Scientist: The target is the toxin RelE2 from Pseudomonadota: MTVGIEVIWLPVAIEQLLSIIDHISGDNPVAAVELAQTIRAAADTLTRYPNRYRAGRINGTRELVVKPNYIIVYRVTDRVEILRVRHARRQHL

The starting binder is a nanobody: EVQLLESGGGEVQPGGSLRLSCAASGSPVSSYIMSWYRQAPGKQREWVSTINRYGITLYAESVKGRFTISRDNAKNTLYLQMSSLRAEDTAVYYCARVEKLPDGDRRYVDYWGQGTLVTVKP

Here is the predicted structure of the unmutated complex.
């Protein structure tokens, strides 16, 4: 369906997603599955709307807020590069 | 001592299927995040798929719908069922155990298998 800009996930972003999902899985596996689906779907919107979301805290990046409290940090070049996935109130690196 | 041993690689035609196995010893596969990675000649090692301790699976976009990660806790073995194989799937495939860093927010691979070669012929 979508003919748009490619979205790639950098290694650190994958590691952060895996850590988030694993953390939630212990307390609420249904919520963990739903969050994984939500984050992946949100990132997929970037194929069509790469510049829709706010400028990031780091120059050259953008941030997509995924409810309830997760942030996808990405950069737009000839493709969308997912740089980080983090909780809004967690360590900023 | 934790050891991970991959098997099941080989040559296959495009569109074909293979099942990779990773026999673990020294550590239950059910107690850790377990992943598959692959490395094609001249490229960096890339993530393929993960299964966490609770059975939740994630896949790289390039393999989603074609590959299935699973595990057999009784045999302490991780699997990767690969179907609809393409030339770009040619790589050495590595089984990996993922451990949590002390800060709790990041993960890293703390044990790698030695790899099994998958060749998808042109």
């Amino acid at each position: 369906m979508t003919v748009g800009i490619e979205v790639i996930w950098l290694p650190v972003a994958i590691e952060q997603l895996l850590s988030i999902i694993d953390h939630i899985s212990g307390d609420n596996p249904v919520a963990a599955v739903e969050l994984a689906q939500t984050i992946r779907a949100a990132a997929d919107t970037l194929t069509r709307y790469p510049n829709r979301y706010r400028a990031g805290r780091i120059n050259g990046t953008r941030e997509l807020v995924v409810k309830p409290n997760y942030i996808i940090v990405y950069r737009v070049t000839d493709r969308v590069e997912i740089l980080r996935v983090r909780h809004a109130r967690r360590q900023h690196l | 001592e934790v050891q991970l041993l991959e098997s099941g690689g080989g040559e296959v035609q495009p569109g074909g299927s293979l099942r990779l196995s990773c026999a673990a010893s020294g550590s239950p596969v059910s107690s850790y995040i377990m992943s598959w990675y692959r490395q094609a000649p001249g490229k960096q090692r890339e993530w393929v798929s993960t299964i966490n301790r609770y059975g939740i699976t994630l896949y790289a976009e390039s393999v989603k719908g074609r590959f299935t990660i699973s595990r057999d806790n009784a045999k302490n073995t991780l699997y990767l069922q690969m179907s609809s194989l393409r030339a770009e799937d040619t790589a050495v495939y590595y089984c990996a155990r993922v451990e949590k860093l002390p800060d709790g927010d990041r993960r890293y691979v703390d044990y790698w298998g030695q790899g099994t070669l998958v060749t998808v012929k042109p």

Where do they meet?

Colleague: On a helical face of the target. Numbering each chain sequentially, without an antibody scheme, the binder's CDR2 loop touches target Leu18, Asp22, Ser25, Gly26, Val33 and Arg40, while CDR3 reaches target Ser19, Asp22 and Arg90. All structures and binding outcomes here are computed, not measured.

Scientist: Tell me whether Leu58 to Ile with Arg106 to Ser leaves binding better or worse than in the parent, our best design so far.

Colleague: Worse, by prediction. The parent's Leu58 rests against target Leu18, while its Arg106 only grazes target Ser19. The variant has no reliably placed complex, so contacts cannot say which swap is responsible.

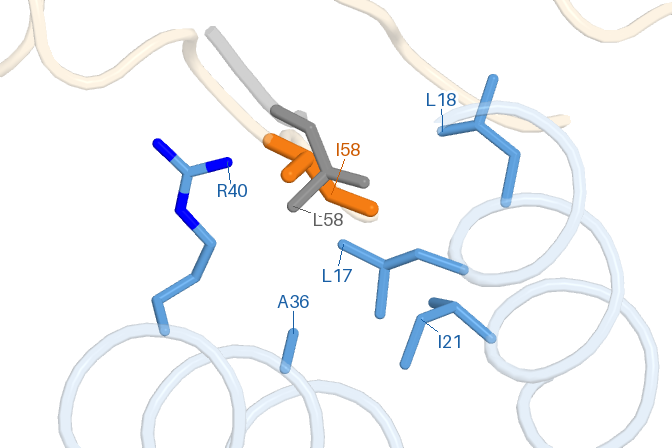
Leu58 to Ile, with the old side chain gray, the new one orange, and target residues including Leu17, Leu18 and Ile21 blue. These views use one predicted model apiece and draw its polar contacts as dashes; some don't hold up in repeat predictions, and the text doesn't count them.

Scientist: Does the variant with Ile56 to Trp and Arg106 to Tyr outperform the parent?

Colleague: No, it is predicted to underperform badly. Binder Ile56 sits against target Val33, and Arg106 brushes target Ser19. Bulky rings may not fit there, but the variant's placement is uncertain and neither swap can be singled out.

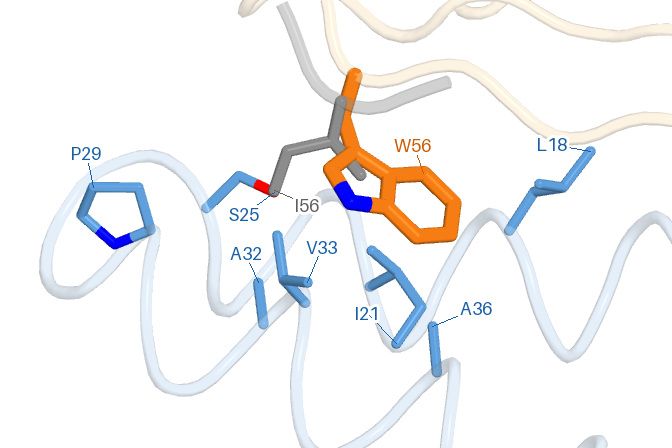
Ile56 to Trp, near target Pro29, Val33 and Ala36.

Scientist: If Arg107 to Tyr were the only difference, would binding remain the same?

Colleague: No, it would be expected to decrease. In CDR3, Arg107 lies against target Ser19 and forms a salt bridge with target Asp22. Tyrosine replaces a flexible, charged chain with a rigid ring that may fit poorly, though there is no dependable structure to confirm that.

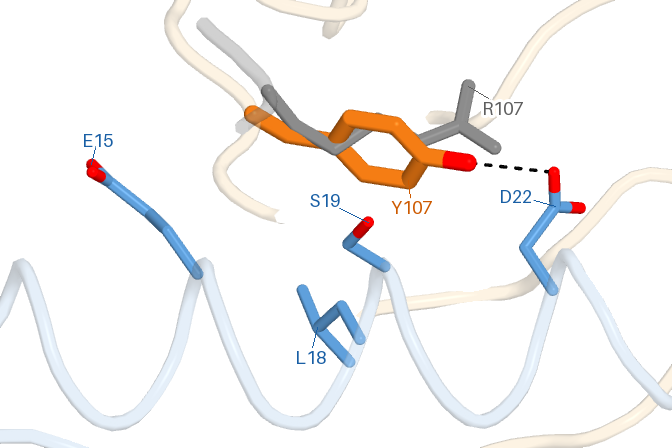
Arg107 to Tyr, with target Glu15, Leu18, Ser19 and Asp22.

Scientist: What are Pro102 to Asp and Asp103 to Ser likely to do to binding?

Colleague: Likely nothing, as the prediction is about level. Neither CDR3 position keeps a steady hold on the target before or after, which may explain the tolerance. The parent stays.

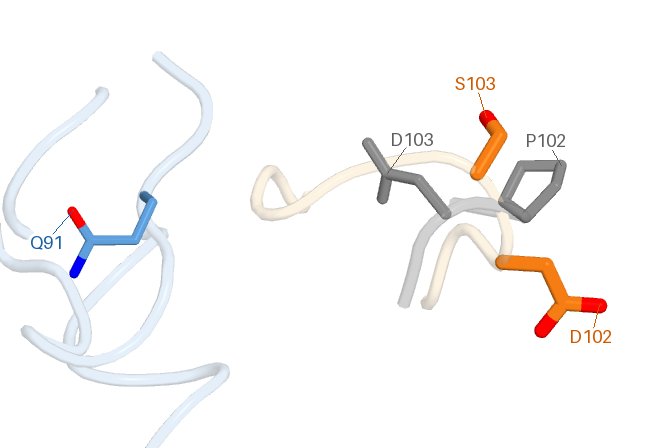
Pro102 to Asp and Asp103 to Ser, with target Gln91.

Scientist: Tell me whether Tyr54 to Gly makes binding better or worse.

Colleague: Far worse, as modelled. This CDR2 tyrosine covers target Ser25 and Gly26, and the variant finds no convincing placement. Glycine removes the ring and loosens the backbone, and either could be costly.

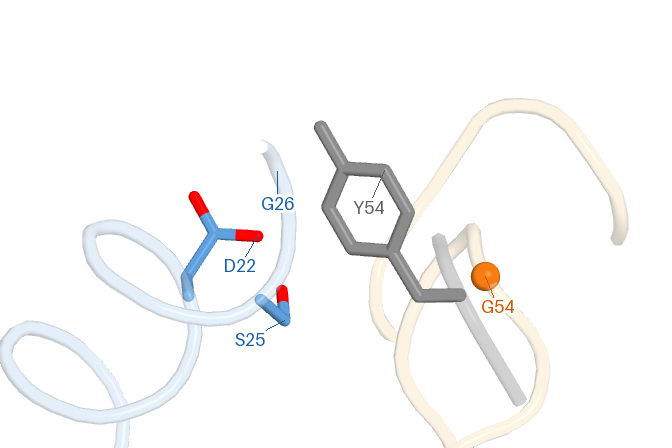
Tyr54 to Gly, beside target Asp22, Ser25 and Gly26.

Scientist: Does the Arg107 to Lys variant outperform the parent?

Colleague: No, they are predicted to perform alike, so arginine stays. Lysine keeps the charge but makes no consistent contact, giving up those with target Ser19 and Asp22. That suggests arginine's salt bridge contributes little overall.

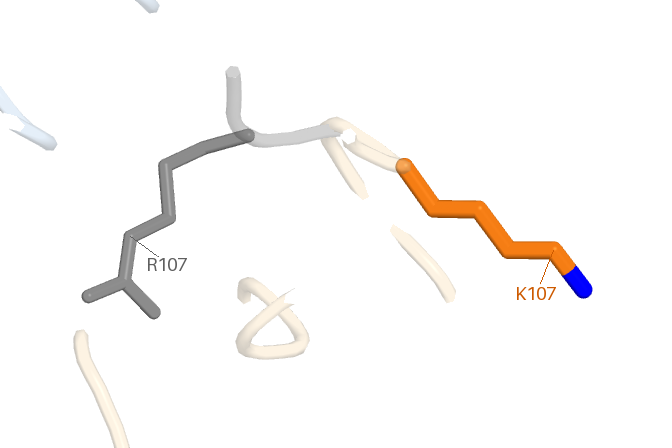
Arg107 to Lys, with the old binder overlaid on the new pose and no target residue near enough to draw.

Scientist: If Arg107 to Leu were the only change, would binding remain the same?

Colleague: No, predicted binding would increase, and this becomes the parent. Leucine gives up the salt bridge and nestles against target Leu18 and Ser19. Binder Trp47 also reaches Leu18, and binder Lys100 now pairs with target Asp22. A compact hydrophobic side chain seems to suit this spot, with the charge pairing supplied elsewhere.

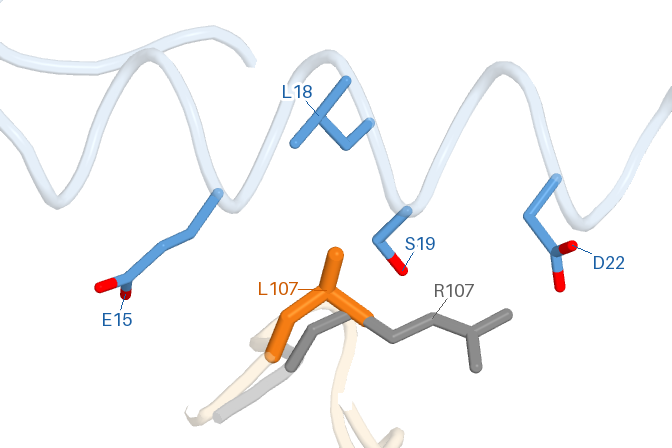
Arg107 to Leu, with target Glu15, Leu18, Ser19 and Asp22.

Scientist: What's Tyr54 to Asn together with Leu107 to Glu likely to do?

Colleague: Likely diminish binding sharply, the prediction says. Binder Asn54 hydrogen-bonds to target Ser25 but no longer covers Gly26. Binder Glu107 loses target Leu18 and puts a negative charge near target Asp22, whose salt bridge to binder Lys100 disappears. Repulsion and lost packing are both plausible causes, and the swaps' effects cannot be separated.

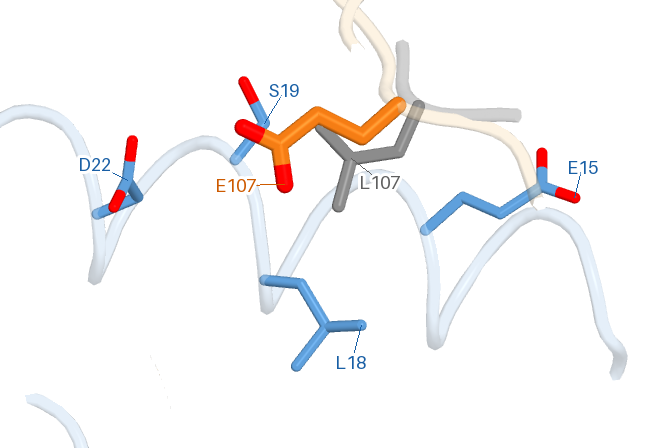
Leu107 to Glu, with target Glu15, Leu18, Ser19 and Asp22.

Scientist: Tell me whether Asp105 to Glu leaves binding better or worse.

Colleague: Neither; computed binding looks about equal, and aspartate stays. This CDR3 position trades contact with target Arg90 for a salt bridge to target Arg89, while binder Arg106 loses its bridge to target Glu15. The gain and losses may cancel.

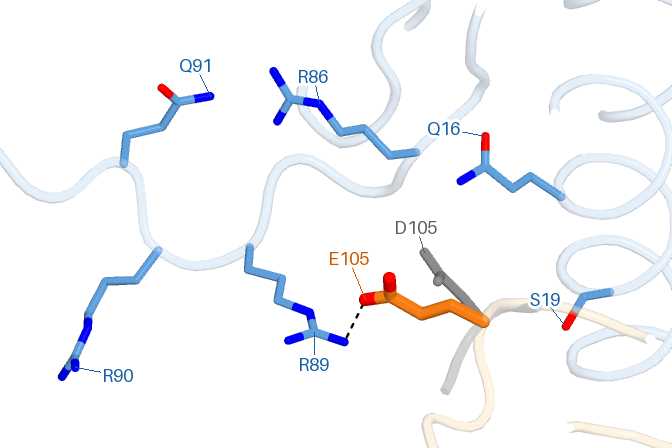
Asp105 to Glu, near target Gln16, Arg89 and Arg90.

Scientist: Does the variant with Val98 to Arg and Asp103 to Ser outperform the parent?

Colleague: Yes, it is predicted to, and both CDR3 swaps carry forward. Valine has no stable contact, whereas the longer arginine reaches target Leu18. Serine drops aspartate's faint touch on target Arg90. Elsewhere the binder gains contacts with target Glu15, Gln16 and Pro29, though its Trp47 and Leu58 leave Leu18 and its Lys100 loses Asp22. Arginine's reach may help, but no variant isolates it.

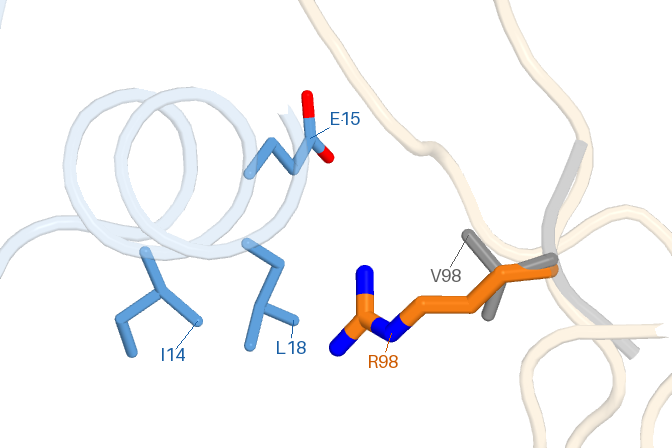
Val98 to Arg, with target Ile14, Glu15 and Leu18.

Scientist: If Arg106 to Lys were the only difference from this parent, would binding hold steady?

Colleague: No, it would be expected to decrease. Binder Arg106 lies along target Val12, Glu15 and Gln16 and forms a salt bridge with Glu15. Lysine merely touches Glu15, and binder Leu107 loses its backbone hydrogen bond to that residue. Although binder Arg98 picks up the salt bridge, the broad guanidinium group at 106 seems to offer more than charge.

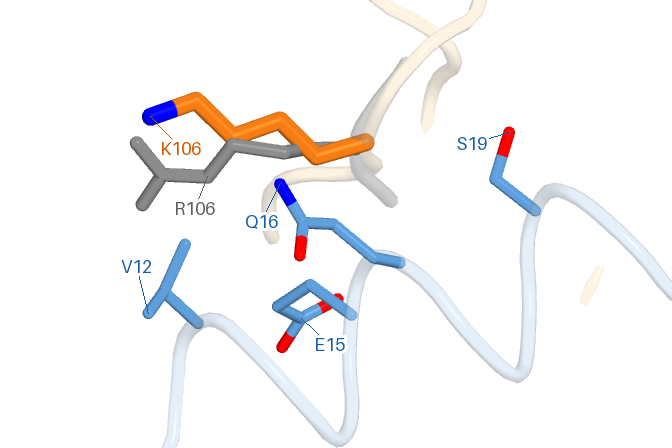
Arg106 to Lys, with target Val12, Glu15 and Gln16.

Scientist: What's Thr50 to Trp likely to do to binding?

Colleague: Likely diminish it greatly, going by the prediction. In CDR2, threonine touches target Leu18, and tryptophan extends to target Ile21 and Asp22 too. But binder Arg98 loses Leu18, and binder Arg106 and Leu107 lose their salt bridge and backbone hydrogen bond to target Glu15. The large ring probably gains its contacts by disturbing how CDR3 sits.

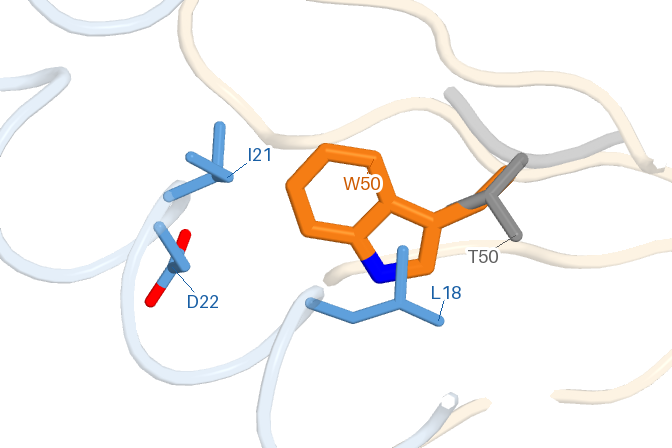
Thr50 to Trp, with target Leu18, Ile21 and Asp22.

Scientist: Tell me whether Ile33 to Ser leaves binding better or worse.

Colleague: Better in the prediction, so it joins the parent. In CDR1, isoleucine presses on target Asp22, which serine only skims. Binder Leu107 now reaches Asp22, and binder Leu58 meets target Leu17 and Leu18. Removing a greasy branch beside a carboxylate may let the other loops settle closer.

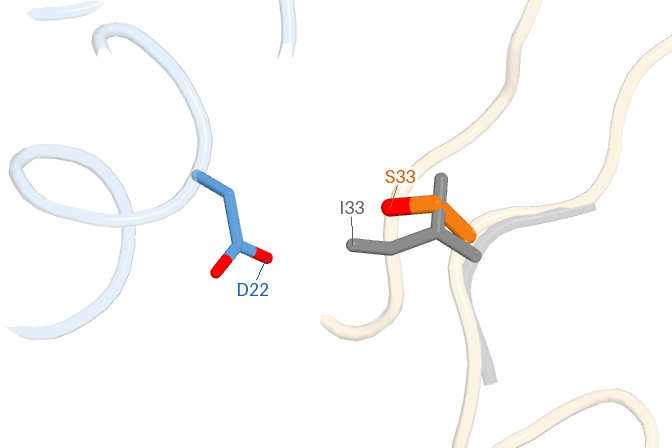
Ile33 to Ser, beside target Asp22.

Scientist: Does the Leu107 to Tyr variant outperform that parent?

Colleague: No, its predicted binding is far weaker. Tyrosine gains a hydrogen bond to target Asp22 but loses leucine's contact with target Leu18 and its backbone hydrogen bond to target Glu15. Binder Arg106 lets go of Glu15 too. As with the earlier tyrosine here, the ring seems a poor fit for the loop.

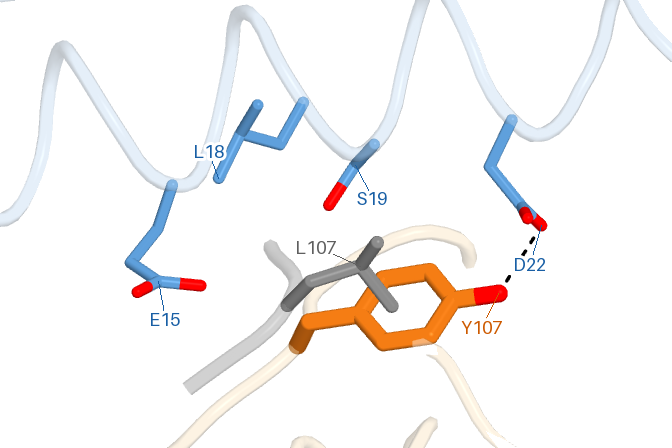
Leu107 to Tyr, with target Glu15, Leu18, Ser19 and Asp22.

Scientist: If Arg98 to Tyr were the only swap, would binding remain the same?

Colleague: No, modelled binding would decrease. Both side chains meet target Leu18, but with tyrosine, binder Arg106 no longer lies against target Val12 and Glu15. A flexible chain may reach Leu18 with less disturbance to CDR3 than a ring does.

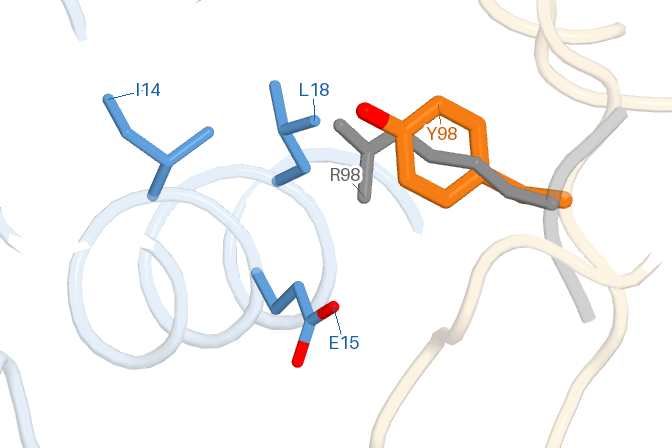
Arg98 to Tyr, with target Ile14, Glu15 and Leu18.

Scientist: What's Thr50 to Leu likely to do?

Colleague: Likely diminish binding, as computed. Leucine keeps the contact with target Leu18, and binder Trp47 and Lys100 regain contacts, but binder Leu58 comes away from target Leu17 and Leu18. Taken with tryptophan, this suggests that extra bulk at 50 displaces other binder residues.

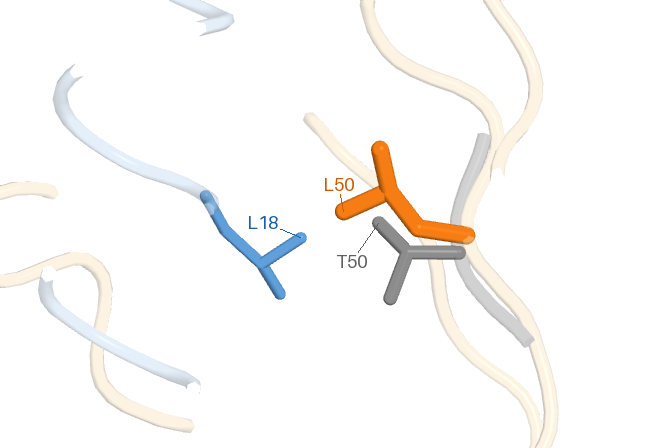
Thr50 to Leu, beside target Leu18.

Scientist: Which design comes out best overall?

Colleague: The one carrying Ile33 to Ser, Val98 to Arg, Asp103 to Ser and Arg107 to Leu. It is predicted to bind far better than the start, with a confidently modelled interface. Its sequence is: EVQLLESGGGEVQPGGSLRLSCAASGSPVSSYSMSWYRQAPGKQREWVSTINRYGITLYAESVKGRFTISRDNAKNTLYLQMSSLRAEDTAVYYCARREKLPSGDRLYVDYWGQGTLVTVKP

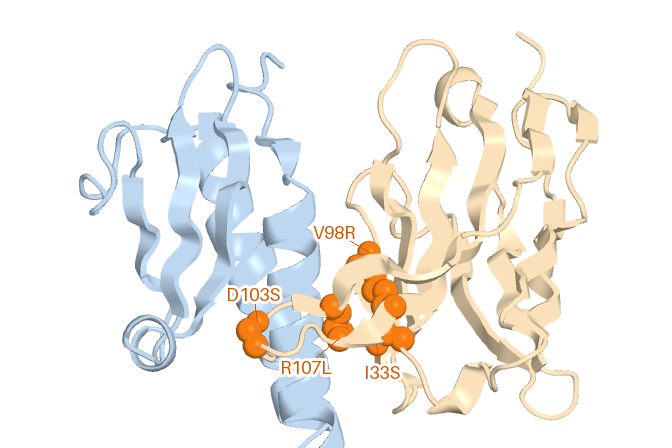
The final complex, with the target pale blue, the binder pale orange and side chains that differ from the start as orange spheres.

Scientist: So what does this target want from a binder?

Colleague: The predictions favor surrounding target Leu18 with a small threonine at binder position 50, leucines at 58 and 107, and a long, flexible arginine at 98. On one side, binder Arg106 and the backbone of Leu107 hold target Glu15. On the other, binder Arg53 pairs with target Asp22, with a small serine nearby at 33. Binder Asn52 hydrogen-bonds to target Ser25, binder Tyr54 covers target Ser25 and Gly26, and binder Ile56 meets target Pro29 and Val33.

The predictions tolerate the swaps tried at binder positions 102, 103 and 105. They disfavor bulk at 50, tyrosine at 98 or 107, glycine at 54, lysine at 106 and possibly an acid facing target Asp22. Above all, they favor side chains that fit without dislodging their neighbors' contacts.